Mutating a minibinder against a Bacteroides endonuclease

The target is an endonuclease from Bacteroides, or possibly one domain of it. The site is a largely polar surface assembled from short stretches of helix, strand and loop.

Target sequence: MKDKDFKRLEHKYKNYRKYSDGKEIAYGYRPDYVLYQEKEYIIFEFESGSSRKTFVGDMIKAAHFLRNERSGILVLVISLTEKVRDIASIAAHLRPYFEWVKNITKLNKIYIIDINAYYNGQRTLEVELPEFLEQVVMID

The starting design, a helical minibinder of 91 residues: SKEKVKKKVIRLFEKLLKGVEKNPRLARFVRYLIKIFRNAKTDEEQLSVIRSAVNMVKNQLERGKGFTRKEKRRLRKAHKRLERLEKEFKQ

The predicted pose of the binder on its target:
């Protein structure tokens, strides 16, 4: 799956509306897809062939955006590679950095999910429904 | 050679499904694997699914509850075969 294909998927969380689908939403910040309602944001990043530094970058940018009036959740959707072999290793890498940003921002939670668990070729899982929660590693 | 591996993957999933069909949760899981593999159109997408399936079967073994000893054995066998098929697919 390519980034443009991910941005065209129907991403779902309750009745939240699309805020962006890859456009710049703050200086230098272009997340792949964003849902929102009433200052609550669900930020989606799709990563394929990415390094651990990229995942930290995704988290830091999301945390920086989710300040003041804005709060929300980051959903990392991962295409596994030979270097990034499972989603639990991503969570372990992010956890110490999440502990720093959660105290000074309103990034409340990170979900990490395999793209092939998230999207079956026809539909995506709705964030926080039981089917989705069974597939994620959560950092909170 | 990749076409041969694709046939082996489908046959592996079908054999696994038959081996766990009495457990509705495992049967749903294996049907999901079949569905996502059949929906993958390119070699790259199919490799991605094989790689995900290796981890999803491993997760069932590590986190799953209520599996019989025979069901666990079939999942372990499928996991090992998927790892070999992933390597074959990349060649």
């Amino acid at each position: 799956m390519k980034d443009k294909d991910f941005k065209r998927l129907e991403h779902k969380y309750k009745n939240y509306r699309k805020y962006s689908d890859g456009k710049e939403i703050a200086y230098g910040y272009r997340p792949d897809y964003v849902l929102y309602q009433e200052k609550e944001y669900i930020i989606f990043e799709f990563e394929s062939g990415s390094s651990r530094k990229t995942f930290v970058g995704d988290m830091i940018k999301a945390a920086h955006f989710l300040r003041n009036e804005r709060s929300g959740i980051l959903v990392l959707v991962i295409s596994l590679t030979e270097k990034v072999r499972d989603i639990a290793s991503i969570a372990a890498h992010l956890r110490p950095y999440f502990e720093w940003v959660k105290n000074i921002t309103k990034l409340n939670k990170i979900y990490i999910i395999d793209i092939n668990a998230y999207y079956n070729g026809q539909r995506t899982l709705e964030v926080e429904l039981p089917e989705f929660l069974e597939q994620v590693v959560m950092i909170d | 050679s990749k076409e041969k591996v694709k046939k082996k993957v489908i046959r592996l999933f079908e054999k696994l499904l038959k081996g766990v069909e009495k457990n509705p949760r495992l049967a749903r899981f294996v049907r999901y694997l079949i569905k996502i593999f059949r929906n993958a159109k390119t070699d790259e997408e199919q490799l991605s699914v094989i790689r995900s399936a290796v981890n999803m079967v491993k997760n069932q073994l590590e986190r799953g509850k209520g599996f019989t000893r025979k069901e666990k054995r079939r999942l372990r066998k499928a996991h090992k075969r998927l790892e070999r098929l992933e390597k074959e697919f990349k060649q």

Every structure and every effect on binding described here is computed, not measured.

At the start, the binder's second helix lays Y32, K35, I36 and N39 along the target segment from N116 to Q122. On the third helix, S48, S52 and M56 gather around target N116, while R51 and N55 meet the target loop from L80 to D86. K90, on the fourth helix, forms a salt bridge with target E82. Each variant is made from the running best, initially this design.

The first variant combines S48M with V49I, and the predicted effect on binding is strongly unfavorable. Binder S48 hydrogen bonds to target N116 through both backbone and side chain, and V49 only grazes that residue. The variant cannot be placed reliably on the target. Replacing a small hydroxyl group with a long nonpolar chain is a plausible cause, though the isoleucine may contribute.

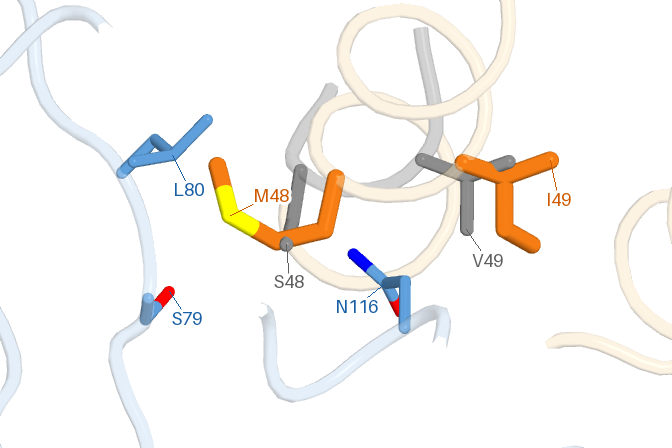
S48M and V49I overlaid on the earlier pose near target S79, L80 and N116, with old side chains gray, new ones orange and target residues blue. Each close-up shows one of several predicted models, with close polar atoms joined by dashes; only those that persist from model to model count as bonds in the text.

Against the running best, R51K with M56L likely loses on binding by a wide margin. Binder R51 rests against target T81, and M56 against target N116 and A117. Both mutations look conservative, yet no convincing complex emerges. Shape may matter here, since lysine lacks arginine's flat guanidinium group and branched leucine has less reach than methionine.

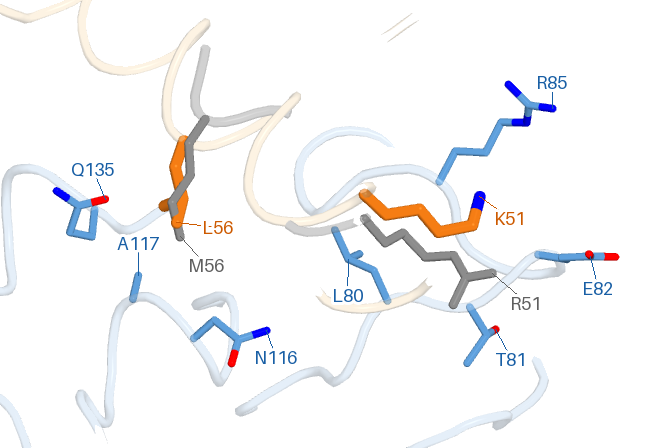
R51K and M56L, with target T81, E82, N116 and A117.

The I36S, V49L variant is predicted to bind less tightly than the running best. Binder I36 packs against target N120, which the serine hardly reaches. The leucine gains packing on target N116, and binder R51 gains a salt bridge with target E82, although binder E86 also comes near that acid. The lost packing and the charge repulsion may outweigh the gains.

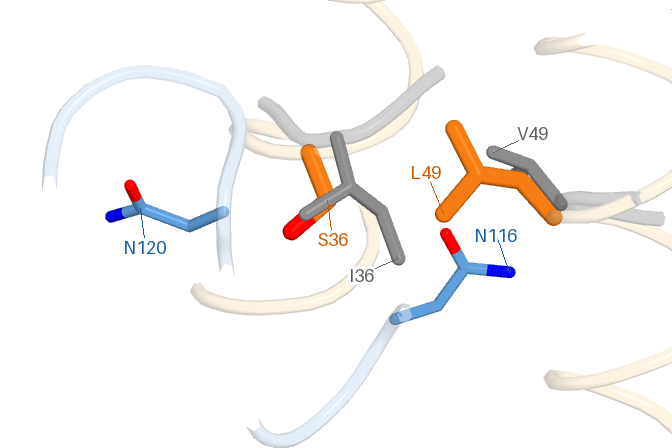
I36S and V49L beside target N116 and N120.

Y32K and S48A in the binder give what is expected to be a far poorer binder than the running best. Y32 lies against target N120 and hydrogen bonds to the backbone of target N116 and A117. Lysine has no ring to offer, and alanine removes the hydroxyl at binder position 48. With no dependable pose, either loss could be responsible.

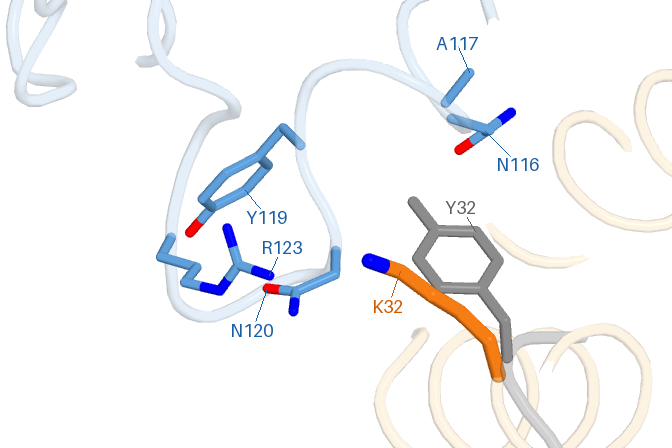
Y32K overlaid on the earlier pose, with target N116, A117 and N120.

For N39Y with V49E, the computed verdict is strongly unfavorable. Binder N39 hydrogen bonds to the backbone of target N120, and a much longer tyrosine is unlikely to keep that geometry. Glutamate meanwhile puts a charge where valine only brushes target N116. Both explanations are inferences, as the variant finds no well-defined position on the target.

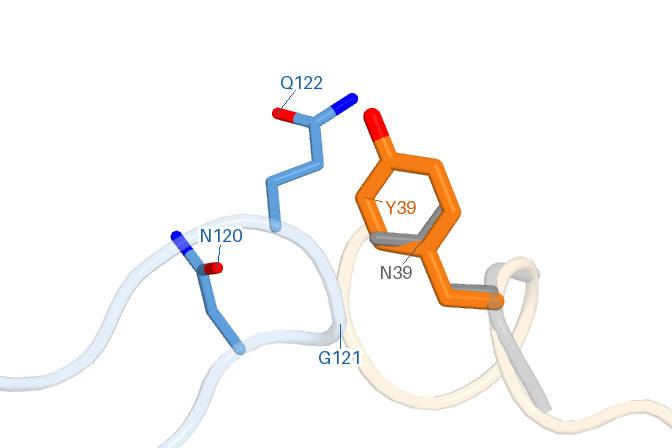
N39Y overlaid on the earlier pose, with target N120, G121 and Q122.

S48D with M56E is predicted to lose heavily to the running best. The original side chains both touch target N116, and no trustworthy pose remains once they are replaced. Two carboxylates are costly to strip of water, and they may also be repelled by the nearby target D114.

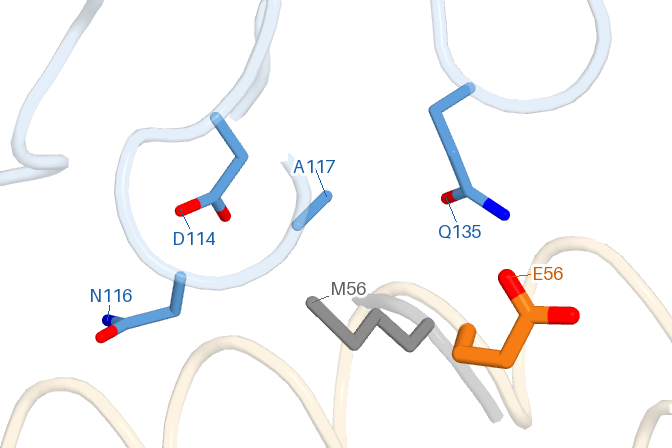
M56E overlaid on the earlier pose, with target D114, N116, A117 and Q135.

The complex with the K35H, I36E variant is modelled as much weaker than that of the running best. Binder K35 hydrogen bonds to target Q122, and I36 covers target N120. Histidine may be too short for the first job and glutamate too polar for the second, but the variant's placement is too uncertain to show this.

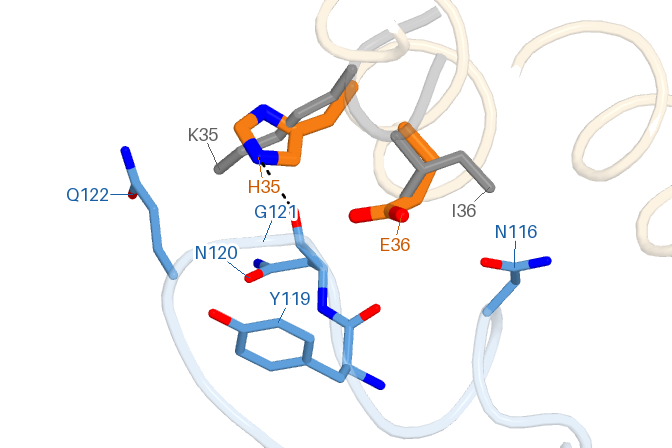
I36E and K35H near target N116, N120 and Q122.

I36Q and R51N together likely make a far poorer binder. The pair trades the hydrophobic contact with target N120 for an amide and shortens the side chain that reaches target T81. No credible pose results, perhaps because the second and third helices lose packing at the same time.

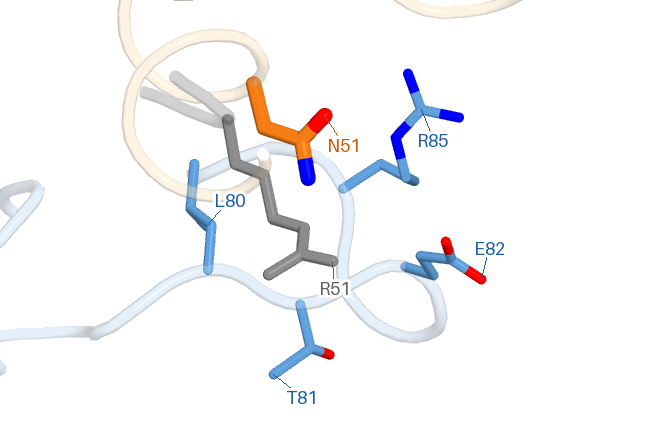
R51N beside target L80, T81, E82 and R85.

The next variant pairs I36F with S48N, and the prediction is favorable, so it becomes the running best. Binder F36 packs against target N116 as well as N120. Binder N48 keeps a hydrogen bond to target N116 and adds others to target S79 and the backbone of L80. A neutral amide both donates and accepts hydrogen bonds, which may suit this spot better than methionine, alanine or aspartate, though the credit cannot be divided between the two mutations.

The pose also shifts. Binder N23 and L26 pick up target E134, and binder R25 meets target E131. In exchange, binder Y32, K35 and N39 give up their hydrogen bonds to target N116, Q122 and N120, respectively.

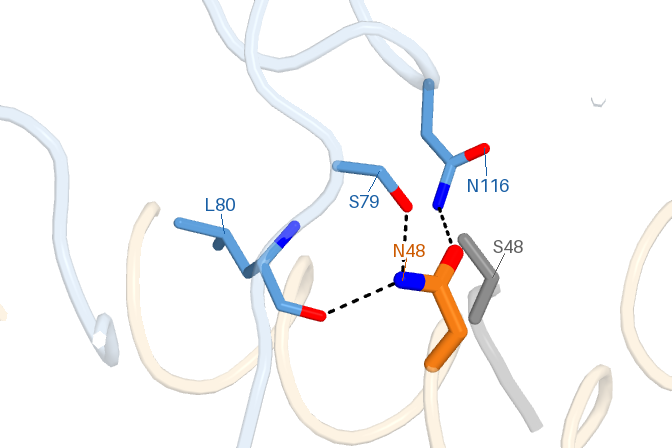
S48N with target S79, L80 and N116.

Against this running best, F36T with R63T likely loses on binding. Threonine at binder position 36 still touches target N116 and N120, though it is much smaller. Binder R63 hydrogen bonds to the backbone of target V136, whereas T63 makes no lasting contact. The pose shifts, restoring the bond from binder K35 to target Q122 and bringing Y32 onto target A117, but shedding the recently gained contacts with target E131 and E134. That appears to be a poor trade.

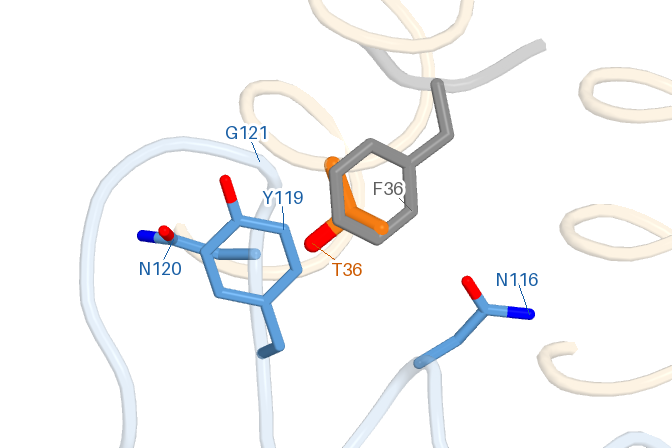
F36T among target N116, Y119, N120 and G121.

The R25W, S52A variant is expected to bind far less tightly than the running best. Binder R25 lies along target P130, E131 and E134, forming a salt bridge with the last, and S52 hydrogen bonds to target D114 and N116. Tryptophan cannot supply the charge, nor alanine the hydroxyl, which may be why no reliable complex forms.

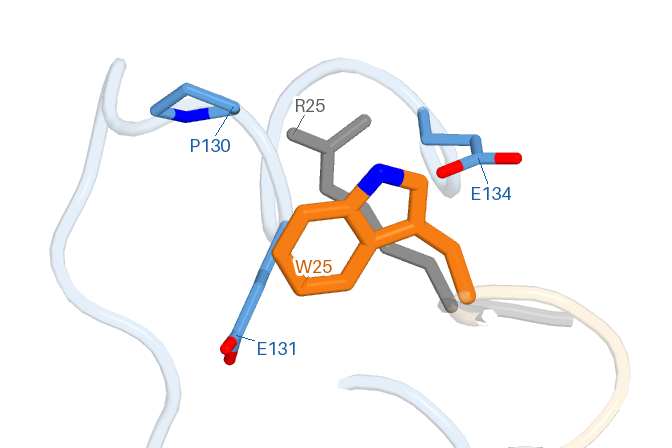
R25W overlaid on the earlier pose, with target P130, E131 and E134.

P24E and Q60K give a binder predicted to be better than the running best, and both are carried forward. Binder Q60 has no steady partner, but K60 forms a salt bridge with target E134 and hydrogen bonds to its backbone. Position 24 makes no persistent target contact before or after. The lysine offers the visible explanation, although replacing proline could also affect the start of the second helix.

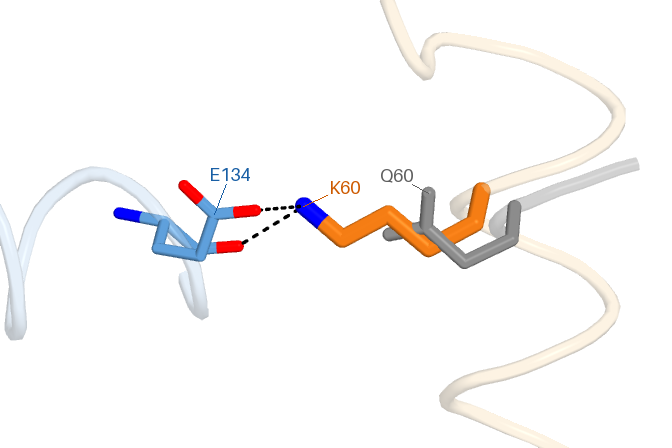
Q60K beside target E134.

For N48I with K60G, the computed call is strongly unfavorable. Isoleucine cannot make the side-chain hydrogen bonds that binder N48 offers to target S79, L80 and N116. Glycine removes the charge paired with target E134 and may loosen the third helix. The variant has no settled pose, consistent with losing polar anchors on both sides of the site.

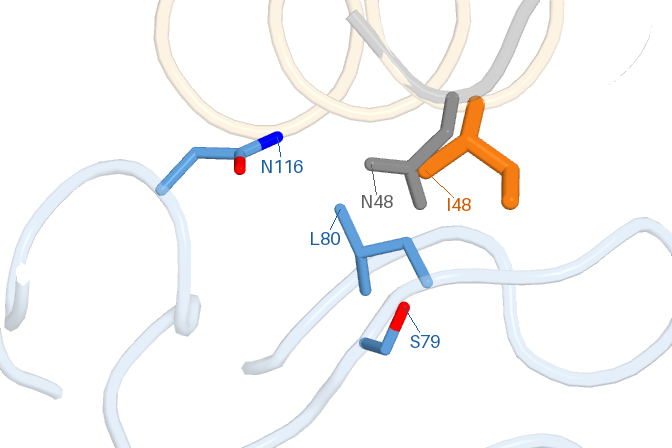
N48I overlaid on the earlier pose, with target S79, L80 and N116.

L12A with M56F is predicted to win against the running best, and takes its place. By this stage binder M56 has no steady target contact, whereas F56 packs against target Q135, and binder S52 gains packing on target N116. A broad ring may span a gap that leucine or glutamate would not, although those were tried in the starting pose. Position 12, on the first helix, makes no lasting target contact, so any contribution from alanine is probably indirect.

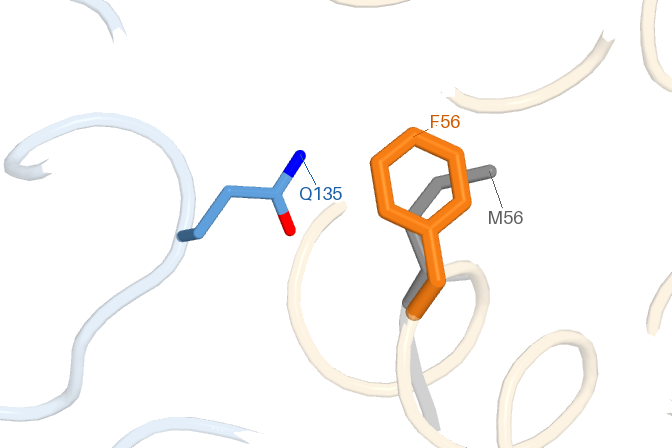
M56F beside target Q135.

The F29V, R51N variant is modelled as binding much less tightly than the running best. Binder F29 sits against target A117 and Q135, and R51 runs along target L80, T81 and E82. The variant docks differently, with V29 against target P130, L133 and E134 and N51 left without a steady partner. The shorter side chains seem unable to hold the previous arrangement.

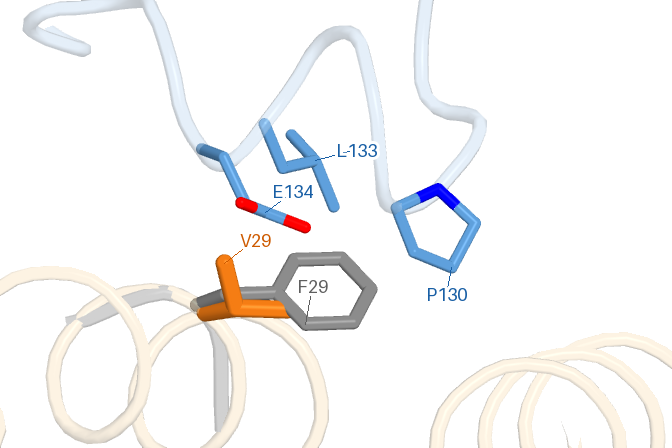
F29V with target P130, L133 and E134, the old binder overlaid on the new pose.

L26F and S52G in the binder are expected to leave it far poorer than the running best. L26 leans on target E134, where a larger ring may not fit. Glycine removes the hydroxyl that bonds to target D114 and N116, as alanine did, and is also a weak helix former. No clear pose is available to distinguish these possibilities.

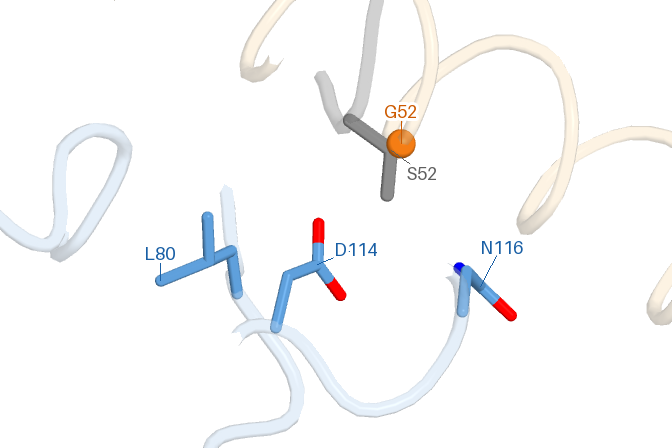
S52G near target L80, D114 and N116.

When L26V is combined with R51E, the prediction is strongly unfavorable. Valine shortens the binder's reach toward target E134. Glutamate might relieve the repulsion between binder R51 and target R85, but it would put an acid beside target E82 and give up arginine's long packing surface. The variant cannot be docked with any certainty.

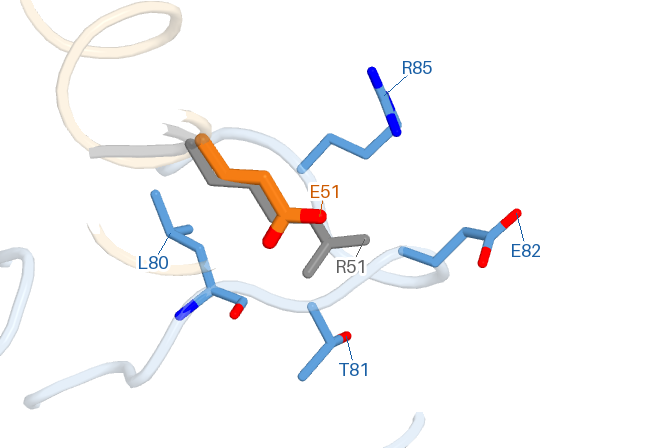
R51E overlaid on the earlier pose, with target L80, T81, E82 and R85.

Against the running best, R63W with K90R likely ties on binding, and neither mutation is kept. Binder W63 packs against target A88 and V137, which R63 only skims. Binder R90 keeps the salt bridge with target E82 and adds packing there, while staying near the like charge of target R85. The contacts do not explain why the extra packing brings no gain.

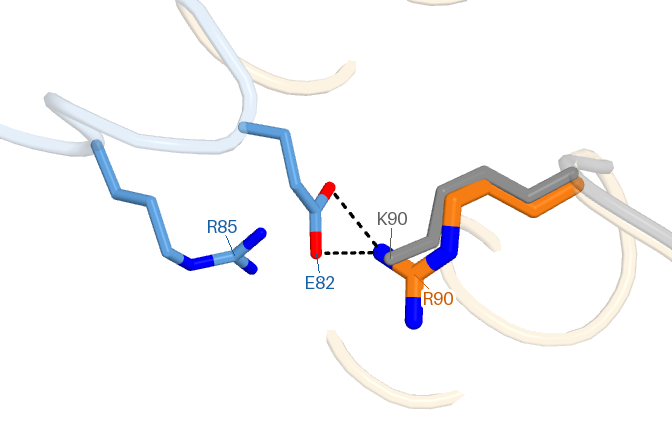
K90R with target E82 and R85.

The best design overall carries L12A, P24E, I36F, S48N, M56F and Q60K. It is predicted to bind far better than the start, with a confidently modelled interface.

Final sequence: SKEKVKKKVIRAFEKLLKGVEKNERLARFVRYLIKFFRNAKTDEEQLNVIRSAVNFVKNKLERGKGFTRKEKRRLRKAHKRLERLEKEFKQ

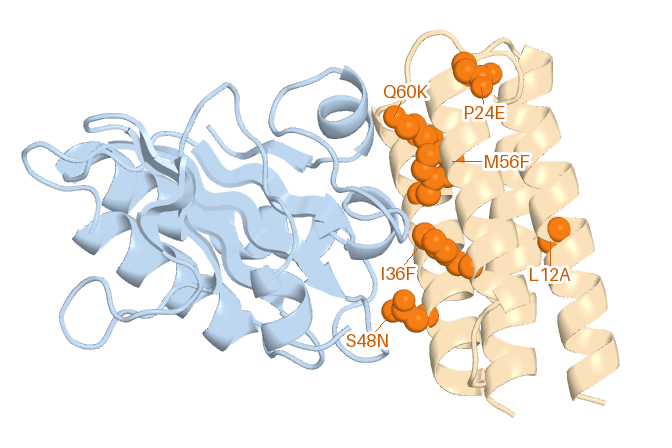
The whole final complex, with the target pale blue, the binder pale orange and side chains that differ from the start as orange spheres.

Because the mutations came in pairs, the preference at any one position remains an inference. At the centre of the site, the predictions favor compact, neutral hydrogen-bonding side chains: asparagine at binder position 48 for target S79, L80 and N116, and serine at 52 for target D114 and N116. Around these they favor aromatic rings, with binder Y32 and F36 against target N120, F29 against target A117 and Q135, and F56 against target Q135.

At the edges, they favor long side chains and complementary charges. Binder R25, R28 and K60 pair with the acidic patch of target E131 and E134, with binder L26 packed alongside. Across the site, binder R51 and N55 lie on the target loop, where binder K58, E86 and K90 form salt bridges with target D86, R85 and E82, respectively. Of these, binder R28, N55, K58 and E86 were never mutated, so their roles rest on the modelled structure alone.

The predictions argue against acids at binder positions 36, 48, 49, 51 and 56, small or polar replacements at 36, nonpolar ones at 48, and giving up the serine at 52 or the arginine at 51. Added bulk at 63 and 90 brings no predicted benefit.